User: The target is a DUF1353 domain-containing protein from Methylobacterium, possibly just one domain of it.

Target sequence: MLAACATLAQPGPGGRLKGKLIVEWKGENRFAYLPDPKDPLTFVTTDNRAIIPQPMYTDGGSIPPILQPIPGFSPWGYGPAYIVHDWLFEQHRCGYPGADQISFDDSARILGEVIDTLMREGMVPQNPEARGLIEAGVRTPFARRLWDAPPSGTNCQTPAVASLRRATPEGPTVVQIDFSRPRRFR

Starting minibinder, 67 residues: MRRLSRKERELREFEEYYLRVVNYLVKHREEFLEQYPGVGDSPDYFDYILEQQYRNFLRAVEAVLND

Structure prediction before any mutation:
């Protein structure tokens, strides 16, 4: 009898996504999520918890490398899901406020919920198989080891906090997407 | 019968997941390559992608074994 493959999570109804996703290139391999203070990227989970990523470097370190060739992995595809997921890892590994309220299992589920939201809003194609594989990927022992590991690289370094107060960004904006407008209703 | 060690369970889970990713890529080869016009037309590009998945899998195995 084949060992049961882990059942891929099926798409759910999704939550609510609003605000702006702004990523700035900081030179070399450094990218930073820099919230618009008037309209920060915000995800409200299906159980009504608000996740509001704070400024952080985001170099894809929380995403297992094995996920990189799956369709939709690009910074423009499932970007808000990856930013939210990177933030939950950062919050946990750095011990930021609220870290004790989000488990590793929650972080994986929330990633899937953001993808479900993007599919519902028509921002990405319907792809339940990729959605399931991506959540399964961030539930692997590799992701667990990263969740449990001490910070490394640019973790817990807050990008551009001083330059947010100076009004001039340090480098070009490589992503800016506005999720505050509702998608066309169906 | 024999209870698997933590490392043995983790390696089996990684291998299972790696095979799922490869099967997904092979099943959806044309859809995947359509995202990369030009380079995706090269007969070797998909082989390169599968090789990168294998290298990523080996990296995960090494991390477990060195833990």
């Amino acid at each position: 009898m084949l060992a049961a493959c882990a059942t891929l999570a099926q798409p759910g109804p999704g939550g609510r996504l609003k605000g702006k996703l702004i990523v700035e290139w900081k030179g070399e391999n450094r990218f930073a999520y820099l919230p618009d203070p008037k309209d920060p990227l915000t995800f409200v989970t299906t159980d009504n918890r608000a996740i509001i990523p704070q400024p952080m470097y985001t170099d894809g370190g929380s995403i297992p490398p094995i996920l990189q060739p799956i369709p939709g992995f690009s910074p423009w595809g499932y970007g808000p899901a990856y930013i939210v997921h990177d933030w939950l890892f950062e919050q946990h590994r750095c011990g930021y406020p609220g870290a004790d309220q989000i488990s590793f299992d929650d972080s994986a589920r929330i990633l899937g919920e953001v993808i479900d939201t993007l599919m519902r809003e028509g921002m990405v194609p319907q792809n339940p198989e990729a959605r399931g594989l991506i959540e399964a990927g961030v539930r692997t022992p590799f992701a667990r080891r990263l969740w449990d590991a001490p910070p490394s690289g640019t973790n817990c370094q807050t990008p551009a906090v001083a330059s947010l107060r100076r009004a001039t960004p340090e480098g070009p904006t490589v992503v800016q997407i506005d999720f505050s407008r509702p998608r066309r209703f169906r | 019968m024999r209870r698997l060690s933590r490392k043995e369970r983790e390696l089996r889970e990684f291998e299972e997941y790696y095979l799922r990713v490869v099967n997904y890529l092979v099943k959806h080869r044309e859809e995947f390559l359509e995202q990369y016009p030009g380079v995706g037309d090269s007969p070797d590009y998909f082989d390169y992608i599968l090789e990168q998945q294998y290298r990523n899998f080996l990296r995960a195995v090494e991390a477990v074994l060195n833990d």

What is the site like?

Expert: It combines a helical stretch of the target, from E129 to L146, with loops around I66 and the N-terminus. Two binder helices face it. All structures and outcomes here are computed predictions, with no measured affinities behind them.

User: Each trial modifies the template, the best design so far. What comes of swapping binder L to D at position 25 and Q to V at 53?

Expert: Predicted binding is greatly reduced, and no reliable pose emerges. L25 rests on target P69 in the template, while Q53 hydrogen-bonds to the backbone of target I66. A charge probably suits that proline poorly, and valine's side chain cannot form the bond.

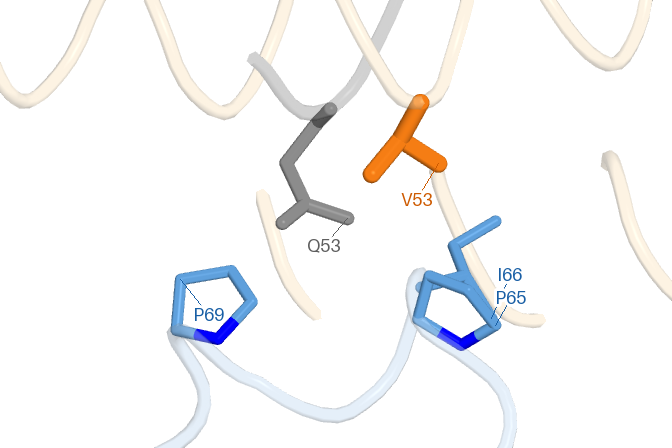
Q to V at 53, overlaid on the template's pose near P65, I66 and P69, with the old side chain gray, the new orange and target residues blue. Each close-up shows one of several predicted models, with close polar atoms joined by dashes; the text follows the consensus of the predictions, so the two can differ.

User: And R to L at 12, E to Q at 16 and V to A at 21?

Expert: Predicted affinity decreases, with the pose uncertain. Of the three, only V21 has a firm contact, with target I70, which alanine may be too short to reach.

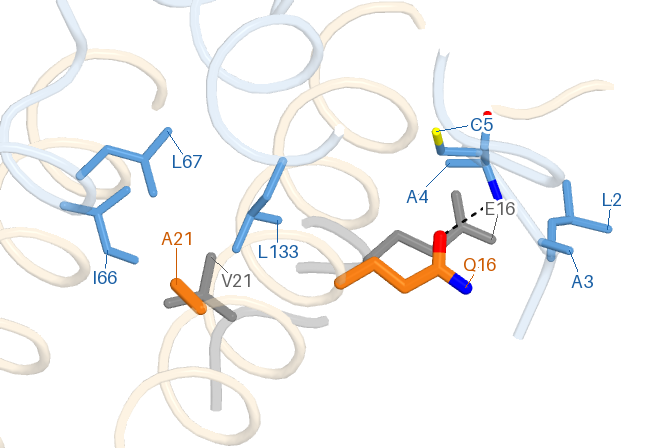
V to A at 21 and E to Q at 16, with target A4, I66 and L133.

User: What about Y to F at 17 with N to Y at 56?

Expert: The pair is predicted to be beneficial and becomes the template. F17 loses a hydrogen bond to the backbone of target L133 but keeps the largely nonpolar pocket of I66, L67, L133, A136, G137 and T140. Y56 also gives up a backbone bond, while still lying against target P65 and I66. Nonpolar packing may matter more here than those bonds.

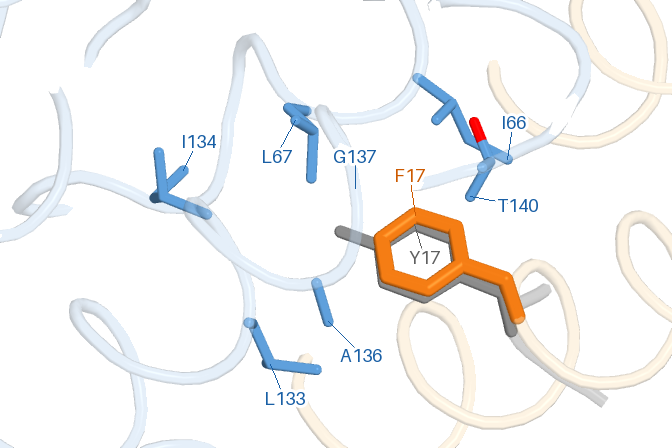
Y to F at 17, among target I66, L133, A136 and T140.

User: F to V at 14 and A to M at 60?

Expert: Predicted binding is improved, and both swaps carry forward. V14 keeps target P141 but releases T140 and F142. On the second helix, M60 reaches both of those plus I66, where alanine had no steady contact. Methionine plausibly fills space the ring vacates.

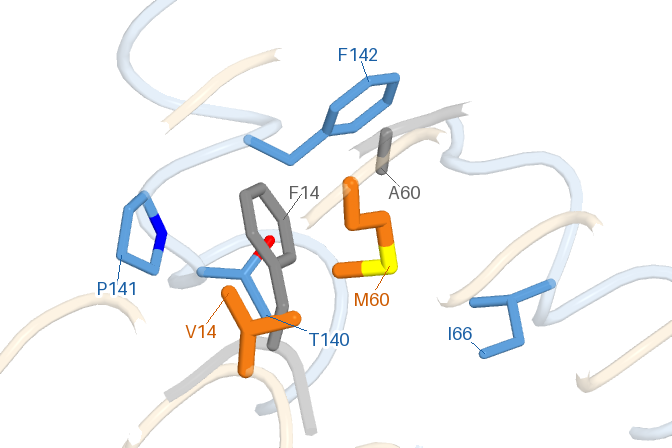
F to V at 14 and A to M at 60, with target I66, T140, P141 and F142.

User: Q to L at 53 and M to A at 60?

Expert: This variant is far inferior by the score. L53 keeps glutamine's contacts with target I66 and P69, but A60 loses all of methionine's. With a small valine at 14, that may leave a gap.

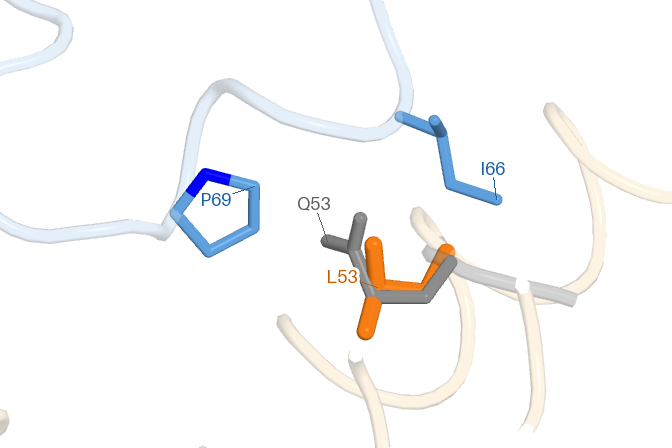
Q to L at 53, beside target I66 and P69.

User: How do F to I at 17 and Q to E at 35 fare?

Expert: They are predicted to bind more weakly. I17 misses target I66 and L67, suggesting it cannot span the pocket as the ring does. Position 35 loses only a glancing contact with target F73.

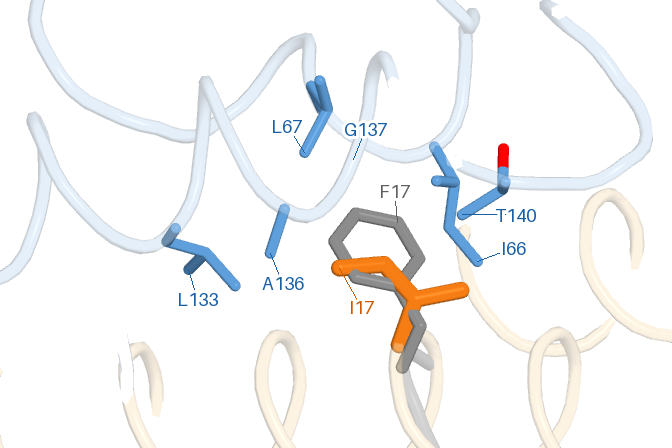
F to I at 17, with target I66, L67, L133 and T140.

User: Y to K at 24 and F to I at 32?

Expert: Predicted affinity decreases sharply, without a trustworthy pose. Template Y24 lies against target I70, F73, E129 and L133 and hydrogen-bonds to N127, while F32 covers target P69. Removing both rings probably sacrifices broad packing surfaces.

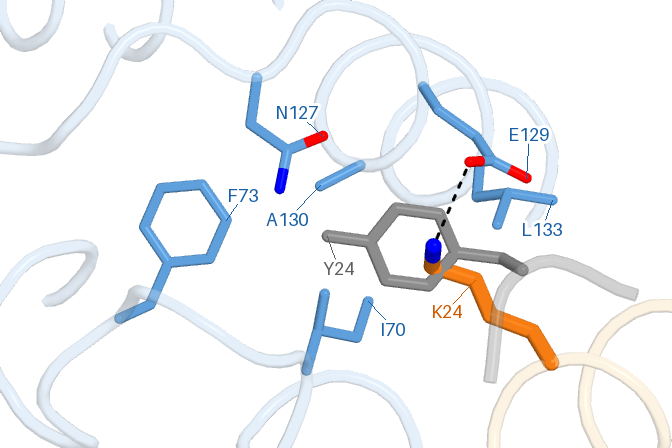
Y to K at 24, near target I70, F73, N127 and E129.

User: Y to P at 36 and M to L at 60?

Expert: These are predicted to be strongly deleterious. L60 retains target F142 but loses I66 and T140. Neither residue at 36 makes steady contact, though proline could disturb the end of the first helix.

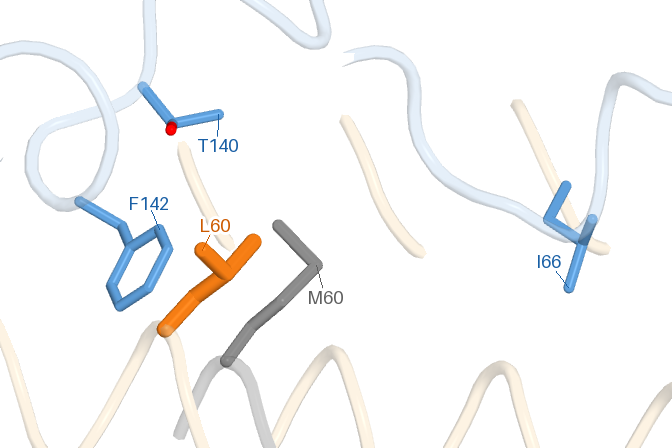
M to L at 60, with target I66, T140 and F142.

User: What if F to I at 17 comes with V to K at 26?

Expert: Predicted binding is reduced. I17 now misses target L133 as well as I66 and L67, while position 26 stays off the interface. Two setbacks with different partners implicate isoleucine, without isolating it.

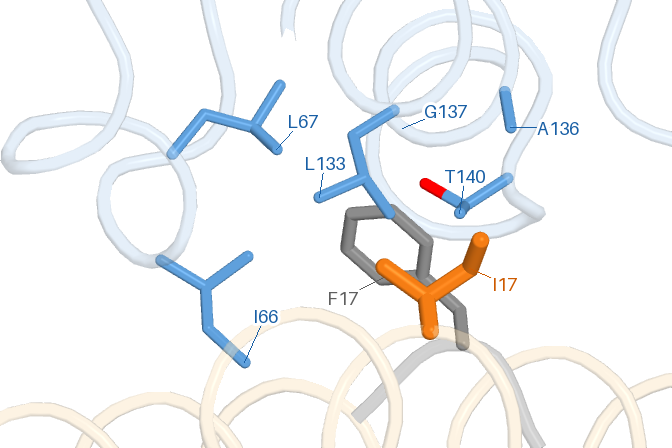
F to I at 17, near target L133, A136, G137 and T140.

User: R to E at 20, V to T at 21 and F to G at 32?

Expert: The result is inferior by the score. E20 loses arginine's hydrogen bond to the backbone of target A6 and its packing against L8. G32 leaves target P69. T21 gains target I66, apparently too little compensation.

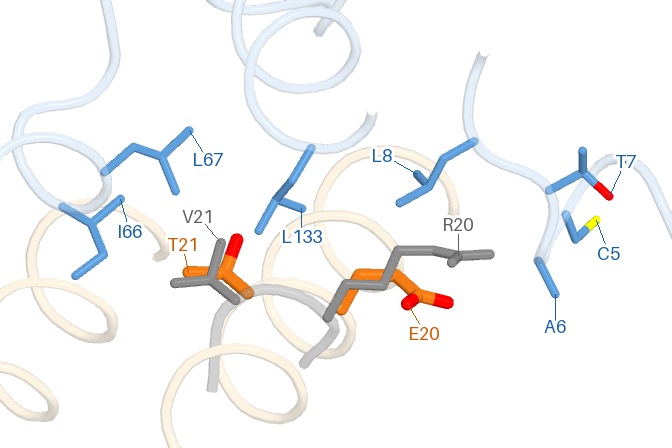
R to E at 20 and V to T at 21, with target A6, L8 and I66.

User: F to H at 17 and Y to I at 56?

Expert: The design is predicted to bind far more weakly, and its placement is unreliable. Histidine may be too polar for F17's pocket, and isoleucine cannot reproduce the hydrogen bond that Y56 makes to target Q68 in this template.

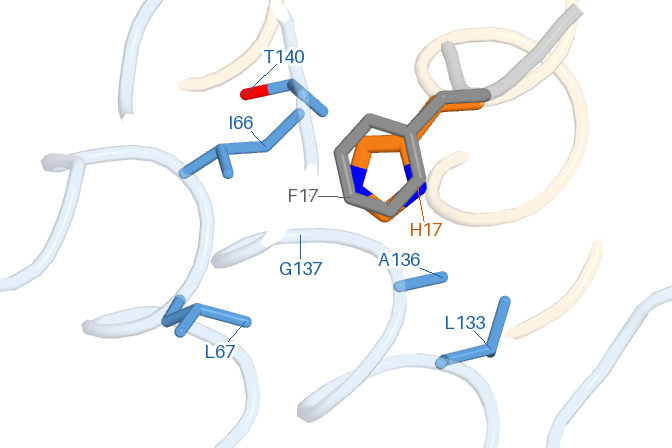
F to H at 17, among target I66, L67, L133 and A136.

User: R to A at 20, Q to I at 53 and Y to D at 56?

Expert: Predicted affinity decreases. A20 lets go of target A6 and L8, I53 of P69, and D56 of P65 and Q68. The latter two keep target I66, but the smaller side chains seem to cover too little.

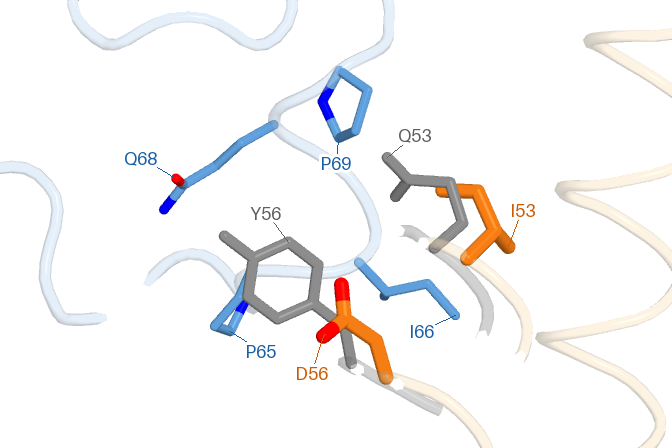
Y to D at 56 and Q to I at 53, with target P65, I66, Q68 and P69.

User: V to E at 14, P to S at 37 and M to A at 60?

Expert: This combination is superior by the score and becomes the template. The pose shifts. E14 keeps target P141 and hydrogen-bonds to the backbone of F142, whose side chain A60 now touches. S37 makes no steady contact, but neighboring Y36 engages target F73 and S74, perhaps because the loop is freer. Binder F17 loses target I66 and L133. Alanine at 60 also featured in a large setback, so its value appears to depend on its surroundings.

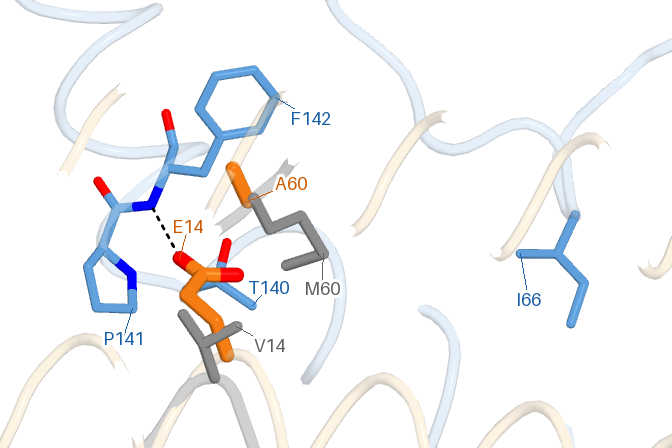
M to A at 60 and V to E at 14, with target T140, P141 and F142.

User: I to S at 49, Y to L at 56 and R to Q at 59?

Expert: Predicted binding is heavily reduced, and the pose is in doubt. Template Y56 now spans target P64, P65 and F142, with R59 also against F142, and shorter replacements may uncover that patch. I49 has no steady contact to lose.

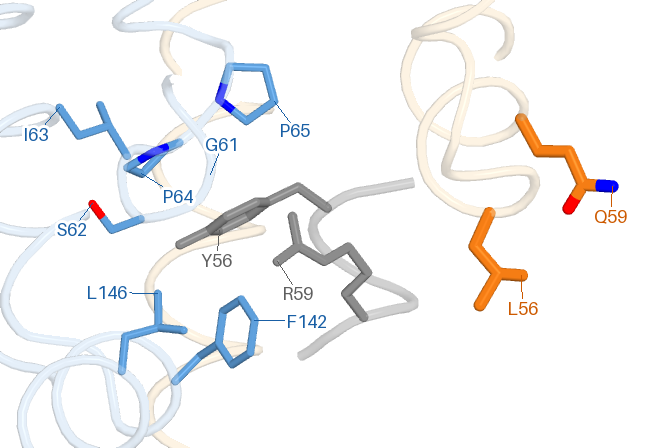
Y to L at 56 and R to Q at 59, overlaid on the template's pose near target P64, P65 and F142.

User: Q to N at 35, Y to L at 45 and I to N at 49?

Expert: They are predicted to be highly deleterious. The binder shifts and L45 meets target W76, while binder Y36 loses its bond to target S74, and Y56 leaves target P64. The replaced residues have at most faint target contacts, which do not explain so large a loss.

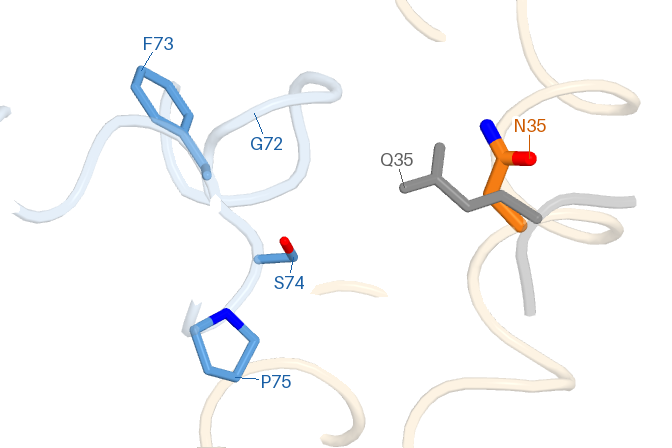
Q to N at 35, near target G72, F73, S74 and P75.

User: E to R at 10 and Q to W at 35?

Expert: This pair is predicted to bind more weakly. R10 keeps target P141 but loses the salt bridge with R145, bringing like charges near each other. W35 reaches target G72, while binder Y36 loses its F73 packing and S74 bond, possibly through crowding.

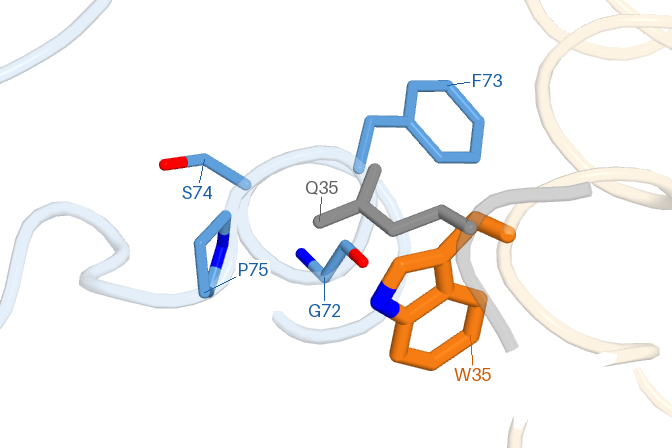
Q to W at 35, beside target G72, F73 and S74.

User: Y to L at 24, R to H at 59 and A to T at 60?

Expert: Predicted affinity decreases greatly. L24 still lies against target E129, A130 and L133 and adds I70, but cannot hydrogen-bond to N127. H59 and T60 both retain target F142. The missing hydroxyl is one possible cause, though binder Y36 also loses its bond to target S74.

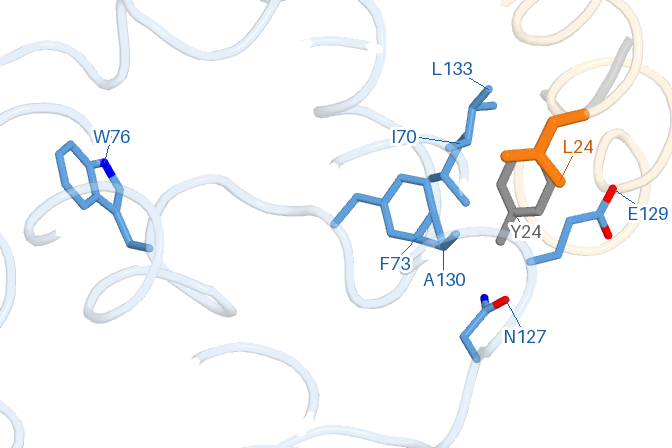
Y to L at 24, with target N127, E129, A130 and L133.

User: Which design is best overall?

Expert: The template from trial 13, which is far superior to the start by the score and has a confidently predicted interface. Its net swaps are F to E at 14, Y to F at 17, P to S at 37 and N to Y at 56.

Final sequence: MRRLSRKERELREEEEFYLRVVNYLVKHREEFLEQYSGVGDSPDYFDYILEQQYRYFLRAVEAVLND

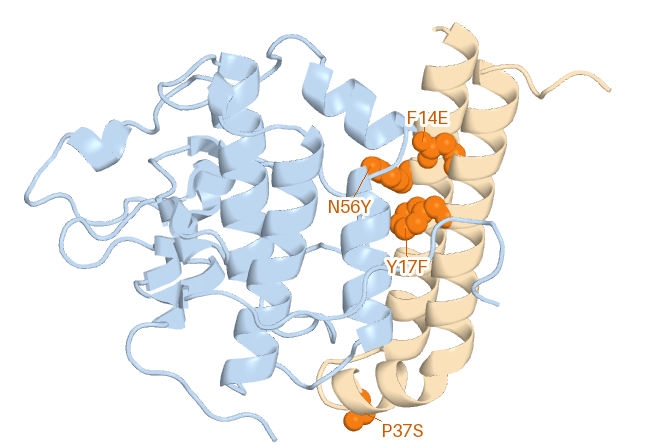
The final complex, with the target pale blue, the binder pale orange and side chains differing from the start as orange spheres.

User: What does this target want from a binder?

Expert: The predictions favor three aromatic anchors: F17 against target A136, G137 and T140, Y24 against L133 with its hydroxyl bonded to N127, and Y56 across P64, P65 and F142. Binder Y36 adds backbone bonds to target F73 and S74.

Around these, they favor acidic E10 and D67 for target R145, basic K27 for target E129, and long R20 for target A6 and L8. Binder Q53 covers target I66, and R59 lies against target F142. Positions 14 and 60 seem best chosen together, as valine with methionine or, in the shifted pose with S37, glutamate with alanine.

Most swaps come in groups, so individual effects remain inferences. Still, the predictions argue against replacing the anchor rings with aliphatic or charged side chains, putting histidine at 17, reversing the charge at 10 or 20, or placing proline at 36.